# Designing a nanobody against a Butyrivibrio LXG domain

The target is the LXG domain of a WXG superfamily protein from Butyrivibrio.

Target sequence: MISNELKGELQNEIKILYQNYEQEAIKAYMPLIKALTNAVLPYTATGGKEIQNIIQGIQNGVEAYKHTDIIGMADALATALININERQWKV

Starting nanobody, numbered sequentially like the target: QVQLVESGGGSVQAGGSLRLSCAASGNIDSIWAMGWFRQGPGKEREGVASIIIALDIAYYTDSVKGRFTISQDNAKNTIYLQMNSLKPEDTAMYFCAGIPKSRPGLLAEENVAYWGRGTQVTVSS

In silico complex, binder last:
């Protein structure tokens, strides 16, 4: 479903956001959200609970980004990553 | 509450093009994605294309990839479906759909909260 490379990018972005490196983290956020969204889209028609939770994380991240809510941005990606890991375990 | 109004349907010969429009009004902030579904003669309604408004990311059913393009004009709260290389199999009533932020699927009819009245597209051979 989600590549190891994308998982690594998510983990790094979450780390940078919590460490408050704002300029770099904000520049990287929406491209990463778009990459995650494109990776998940093929599963949205057949997806279960984990896919729904990942999409909710994406939605929450977009809203946090609009308000420059750095912690909310990081929390949204962390939630998405948890659900990515749970789905791969079940496959 | 969201209202969706389609336009641009009509008749065209195979190989031709049409462009559909769908204007949204009302509580537009509640919309995560907008898209198009279609129902052909004797067939079930199926998802065609959707676009995630905030991200400008499009998703298509396999049968239209490369031929159809969904796009948006946020200033007008309008989405478009450019339909090229039309085939008789594309003949259907086309419905604009609004998918709210509370529902995650993009081409799943059960996630649609708002429907337009539909616009007919007829492709003759």
């Amino acid at each position: 479903m989600i590549s190891n490379e994308l998982k690594g990018e998510l983990q790094n972005e979450i780390k940078i956001l919590y460490q408050n490196y704002e300029q770099e983290a904000i520049k990287a956020y929406m491209p990463l959200i778009k990459a995650l969204t494109n990776a998940v889209l093929p599963y949205t028609a057949t997806g279960g609970k984990e896919i729904q939770n990942i999409i909710q994380g994406i939605q929450n991240g977009v809203e946090a980004y609009k308000h420059t809510d750095i912690i909310g941005m990081a929390d949204a990606l962390a939630t998405a990553l948890i659900n990515i890991n749970e789905r791969q375990w079940k496959v | 509450q969201v209202q969706l109004v389609e336009s641009g349907g009509g008749s065209v010969q195979a190989g031709g093009s049409l462009r559909l429009s769908c204007a949204a009004s009302g509580n537009i902030d509640s919309i995560w994605a907008m898209g198009w579904f279609r129902q052909g003669p004797g067939k079930e309604r199926e998802g065609v294309a959707s676009i995630i408004i905030a991200l400008d990311i499009a998703y298509y059913t396999d049968s239209v990839k490369g031929r159809f393009t969904i796009s948006q004009d946020n200033a007008k709260n309008t989405i478009y479906l450019q339909m090229n290389s039309l085939k008789p199999e594309d003949t259907a009533m086309y419905f604009c759909a609004g998918i709210p932020k509370s529902r995650p699927g993009l081409l799943a009819e059960e996630n649609v909260a708002y429907w337009g009245r539909g616009t007919q597209v007829t492709v003759s051979s």

All structures and binding outcomes here are computed predictions, not measurements.

## Trial 1: Leu55Tyr

Leu55, in the nanobody's CDR2, packs against target Ile33, Thr37 and Val62. With tyrosine there, the modelled interface deteriorates, and the starting design remains the template, the best design so far. No reliable pose emerges; the ring may be too bulky for this largely nonpolar patch.

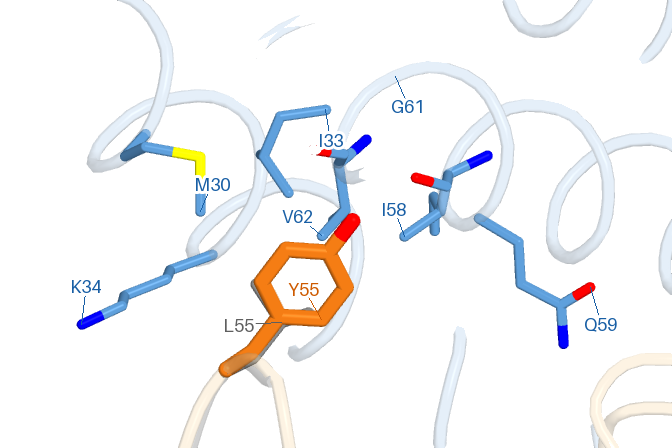
Leu55Tyr overlaid on the template's pose near target Ile33, Lys34 and Val62, with the old side chain gray, the new one orange and target residues blue. Only one of the repeated predictions is pictured each time, with dashes for its possible hydrogen bonds; some don't hold up in repeat predictions, and the text doesn't count them.

## Trial 2: Lys101Arg

Lys101 in CDR3 forms a salt bridge with target Glu63 and a backbone hydrogen bond to Gln59, but lies near the target's positive Lys66. Arginine is predicted to improve binding and joins the template. The salt bridge persists, the close approach to Lys66 disappears, and nanobody Ser102 takes over the Gln59 bond while adding one to Gln56. Reduced repulsion and rearranged bonding may both help.

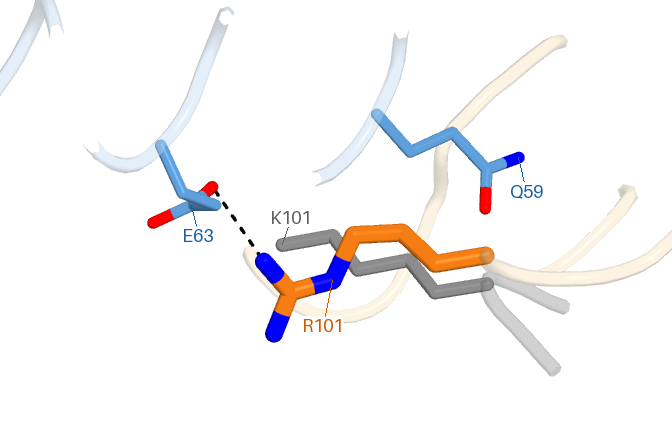
Lys101Arg with target Gln59 and Glu63.

## Trial 3: Trp32Lys + Ile57Met + Ala58Thr

Trp32 in CDR1 rests on target Ile58, Gln59 and Val62. In CDR2, Ile57 meets target Lys34, Thr37 and Asn38, while Ala58 has no consistent contact. The predicted loss is large, and the set is dropped. The pose becomes uncertain. Replacing a broad aromatic face with a charge is a plausible cause, but no mutation is tested alone.

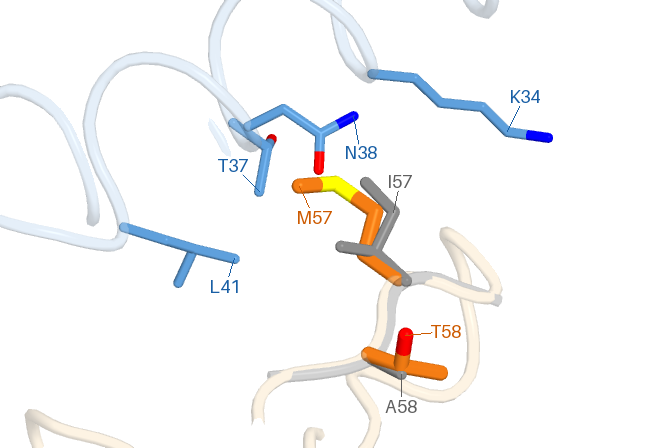
Ile57Met + Ala58Thr overlaid on the template's pose, near target Lys34, Thr37 and Asn38.

## Trial 4: Pro100Asp

Pro100 in CDR3 has no lasting contact with the target. Aspartate is predicted to impair binding, so proline stays. The variant cannot be placed reliably, and contacts do not explain why; proline's rigid ring may help shape the loop.

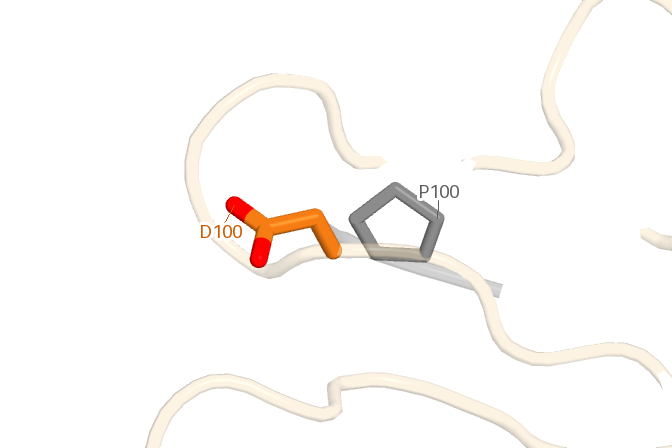
Pro100Asp, with no target residue close enough to draw.

## Trial 5: Tyr59Arg

Tyr59 in CDR2 leans on target Leu41. Arginine makes the modelled interface deteriorate sharply and is rejected. No dependable pose remains, perhaps because a charged group is a poor neighbour for leucine's hydrocarbon surface.

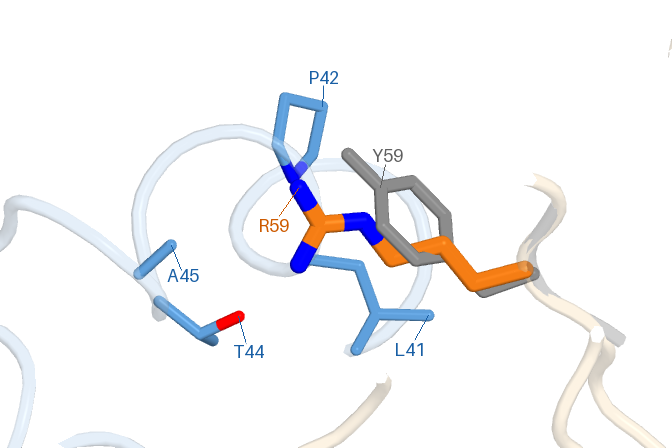
Tyr59Arg overlaid on the template's pose, near target Leu41 and Pro42.

## Trial 6: Ser102Gly

Ser102 hydrogen-bonds to target Gln56 and, through its backbone, to Gln59. Glycine brings a predicted gain and is carried forward. Only the backbone bond survives, so the Gln56 bond appears dispensable. Glycine's small size and flexibility may let CDR3 settle more comfortably against the helix.

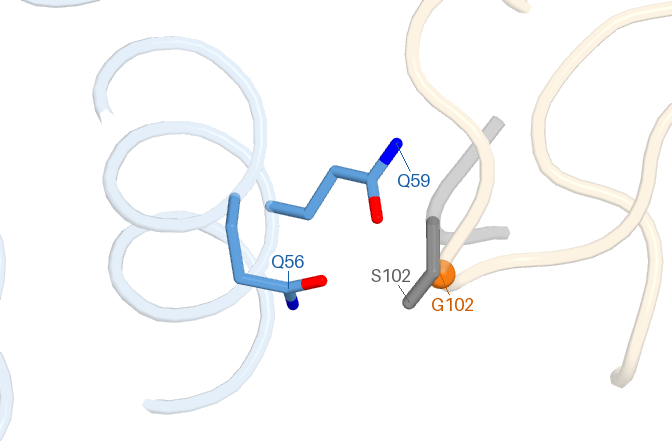
Ser102Gly with target Gln56 and Gln59.

## Trial 7: Gly105Ala

Gly105 in CDR3 just grazes target Thr44. With alanine the modelled interface deteriorates, and glycine is kept. The new methyl group does pack against Thr44, so added contact alone is not enough. It may crowd the loop or restrict a backbone shape that glycine permits.

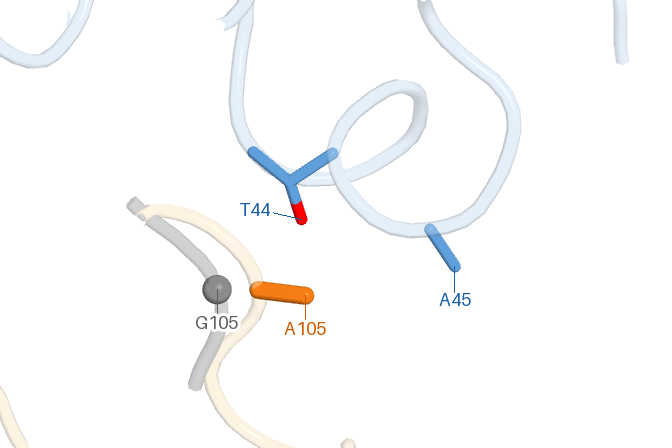
Gly105Ala with target Thr44 and Ala45.

## Trial 8: Tyr59Met

Methionine replaces the Tyr59 ring that lies against target Leu41. Predicted binding is about the same, and the template stands. Met59 only brushes Leu41 and Thr44, while nanobody Leu55 gains contact with target Lys34. An uncharged, largely nonpolar side chain seems sufficient here.

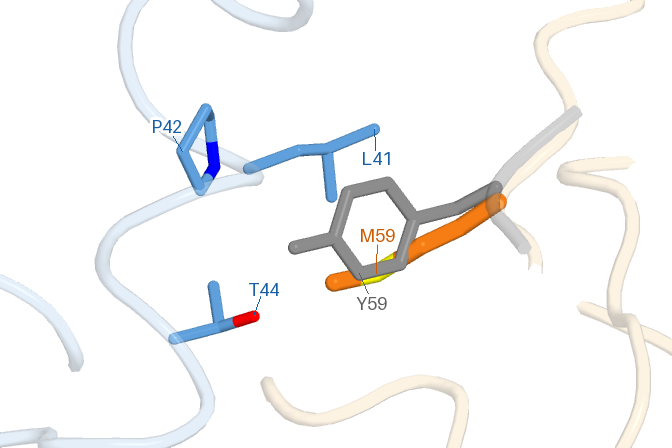
Tyr59Met with target Leu41, Pro42 and Thr44.

## Trial 9: Leu55Gln + Tyr59Asp + Leu106Tyr

Leu55 covers target Ile33, Thr37 and Val62, while Tyr59 and CDR3's Leu106 both meet target Leu41. Together the mutations are predicted to impair binding severely, and none is kept. The pose is unresolved. Making several hydrophobic contacts more polar probably hurts, though the blame cannot be divided.

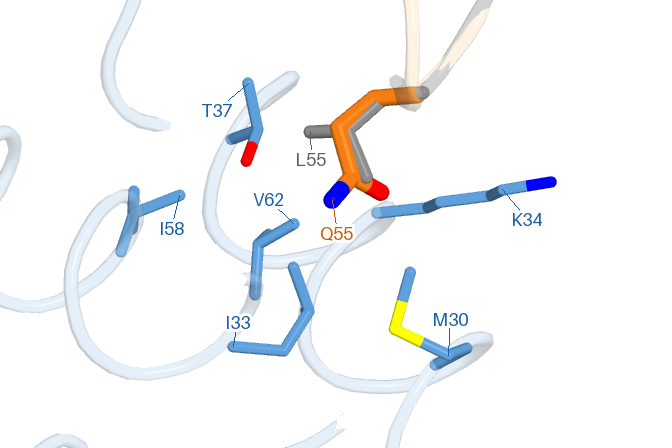
Leu55Gln overlaid on the template's pose, near target Ile33, Thr37 and Val62.

## Trial 10: Leu55Ile

Leu55, against target Ile33, Thr37 and Val62, becomes its isomer. The result is a predicted loss, so leucine stays. Ile55 keeps Ile33 and Thr37 and adds Met30 and Lys34, but leaves Val62. Since tyrosine also fares worse, leucine's particular shape seems to matter beyond its hydrophobicity.

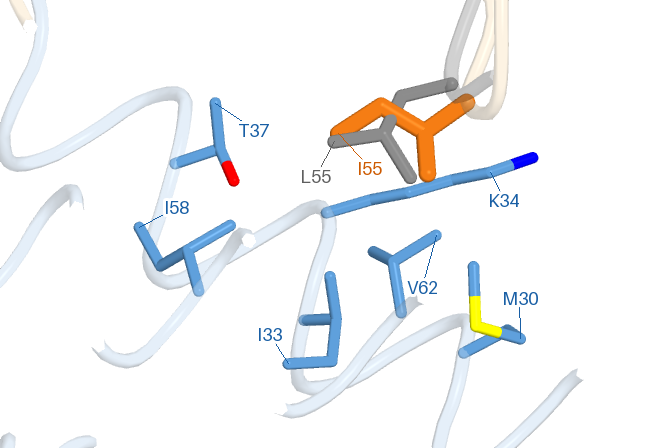
Leu55Ile with target Met30, Ile33, Lys34, Thr37 and Val62.

## Trial 11: Pro104Thr + Ala108Leu + Asn111Ser

In CDR3, Pro104 sits against target Gln52 and Ile55; Ala108 and Asn111 make no regular contact. The modelled interface improves, and all three mutations enter the template.

Thr104 retains proline's partners, Leu108 reaches target Ala45, and Ser111 still has no steady partner. Nanobody Arg101 now also packs against target Glu63, while nanobody Ile52 and Leu55 lose touch with target Leu41 and Val62, respectively. CDR3 may fit better overall, but no single mutation can be credited.

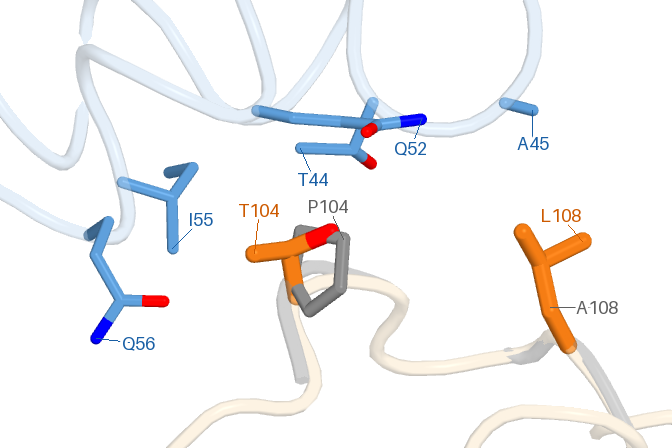
Pro104Thr + Ala108Leu with target Ala45, Gln52 and Ile55.

## Trial 12: Arg101Leu

Arg101 both packs against target Glu63 and forms a salt bridge with it. Leucine leaves predicted binding essentially unchanged, and arginine is retained. Leu101 lies against Gln59 and Glu63, suggesting that packing can substitute for the charge pair. Like arginine, it shows none of lysine's close like-charge approach to target Lys66.

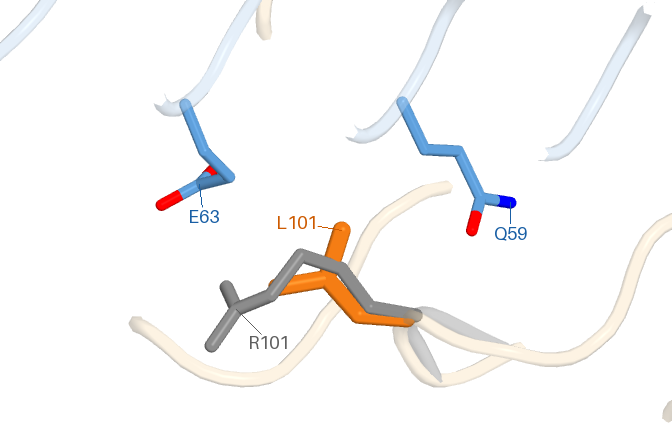
Arg101Leu with target Gln59 and Glu63.

## Trial 13: Tyr59Phe

In this template, Tyr59 touches target Leu41 and Pro42. The modelled interface holds steady with phenylalanine, and the template is unchanged. Phe59 keeps the same partners, so the hydroxyl appears to contribute little.

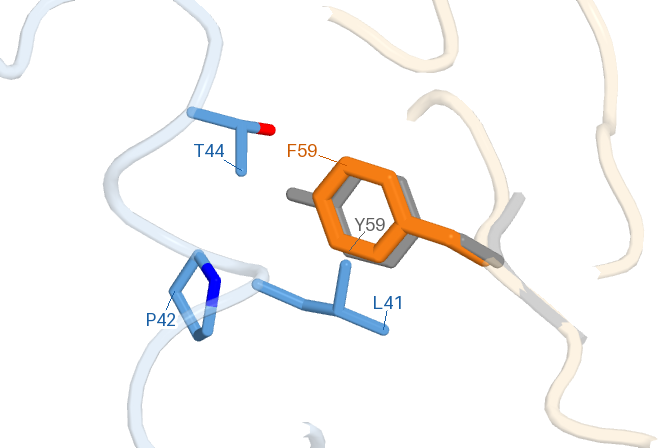
Tyr59Phe with target Leu41 and Pro42.

## Trial 14: Arg101Lys + Gly102Ser + Leu106His

Arg101 pairs with target Glu63, the Gly102 backbone bonds to Gln59, and Leu106 contacts Leu41. A large predicted loss follows, and the set is discarded.

Lys101 keeps the salt bridge but again approaches target Lys66, and Ser102 has no stable contact. His106 still meets Leu41, and nanobody Ile52 regains it. Undoing two earlier gains probably contributes, leaving histidine's own effect unknown.

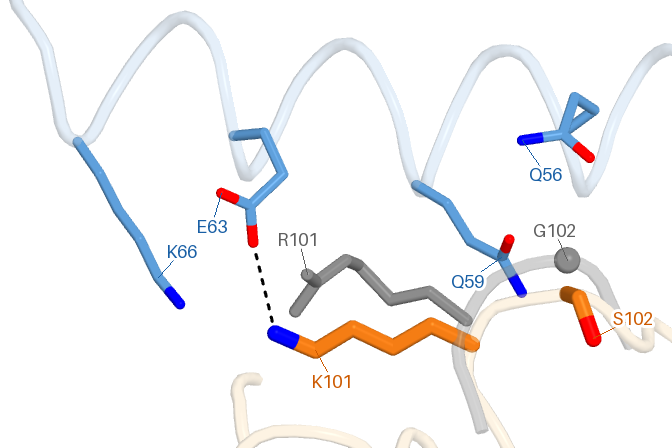
Arg101Lys + Gly102Ser with target Gln56, Gln59, Glu63 and Lys66.

## Trial 15: Ile57Glu + Arg103Gln + Leu108Arg

Ile57 lies along target Lys34, Thr37 and Asn38, the backbone of CDR3's Arg103 bonds to Gln59, and Leu108 touches Ala45. The modelled interface deteriorates greatly, so the template stays. No trustworthy pose is found. Glutamate could in principle pair with Lys34, but putting charges at packing positions may cost more; the individual effects are unresolved.

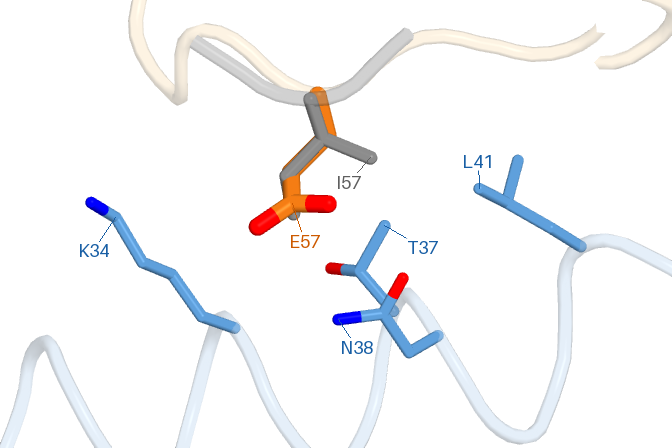
Ile57Glu with target Lys34, Thr37 and Asn38.

## Trial 16: Arg101Glu + Gly102Asn + Thr104Arg

Arg101 engages target Glu63, Gly102 bonds to Gln59, and Thr104 rests on Gln52 and Ile55. This combination is predicted to impair binding heavily and is not adopted. Without a reliable pose, the cause is conjectural: Glu101 could repel Glu63, and the larger residues at 102 and 104 could crowd the loop.

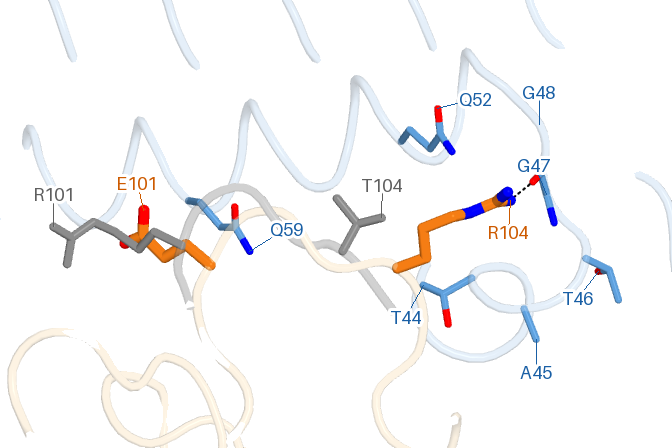
Thr104Arg + Arg101Glu with target Gln52 and Gln59 and the stretch from Thr44 to Gly48.

## Trial 17: Leu108Gln

Leu108 packs against target Ala45. Glutamine produces no clear predicted gain or loss, and leucine remains. Gln108 only skims Ala45, which suggests that this contact alone does not account for the gain in trial 11.

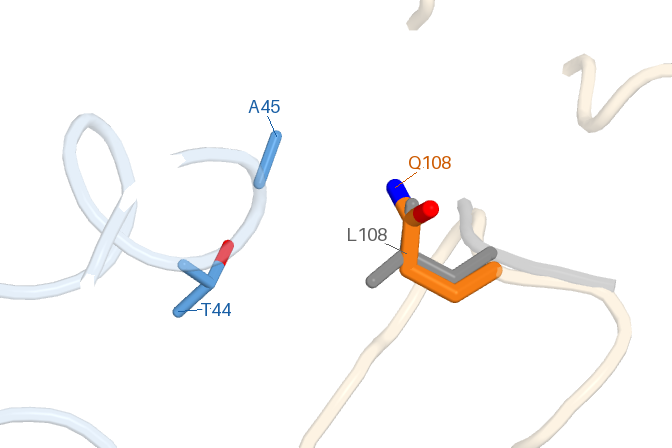
Leu108Gln with target Thr44 and Ala45.

## The best design and what the target favors

The best design carries Lys101Arg + Ser102Gly + Pro104Thr + Ala108Leu + Asn111Ser, all in CDR3. Its interface is modelled with confidence, and it is predicted to bind far better than the starting nanobody.

Final sequence: QVQLVESGGGSVQAGGSLRLSCAASGNIDSIWAMGWFRQGPGKEREGVASIIIALDIAYYTDSVKGRFTISQDNAKNTIYLQMNSLKPEDTAMYFCAGIPRGRTGLLLEESVAYWGRGTQVTVSS

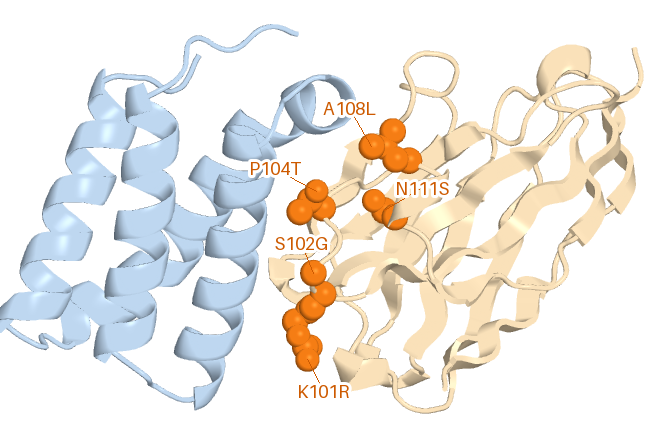
The final complex, with the target pale blue, the nanobody pale orange and side chains that differ from the start as orange spheres.

The predictions favor largely nonpolar side chains against the target's helices. Nanobody position 55 prefers leucine to isoleucine or tyrosine beside target Ile33 and Thr37. Position 59, by target Leu41 and Pro42, accepts tyrosine, phenylalanine or methionine. Nanobody Trp32 (on target Ile58, Gln59 and Val62), Ile57 (on Lys34, Thr37 and Asn38) and Leu106 (on Leu41) also carry the interface and seem worth keeping, although they are changed only in combinations.

In CDR3, the predictions favor arginine or leucine at 101, facing target Glu63, and glycine at 102, where the backbone joins that of Arg103 in bonding to target Gln59. Pro100 and Gly105 are best preserved, probably for loop shape. Threonine at 104 is compatible with target Gln52 and Ile55, and 108 tolerates leucine or glutamine.

The models argue against lysine at 101, arginine at 59 and, more tentatively, charges at the other packing positions. They also give no reason to pursue extra contacts at the expense of the loop's fit.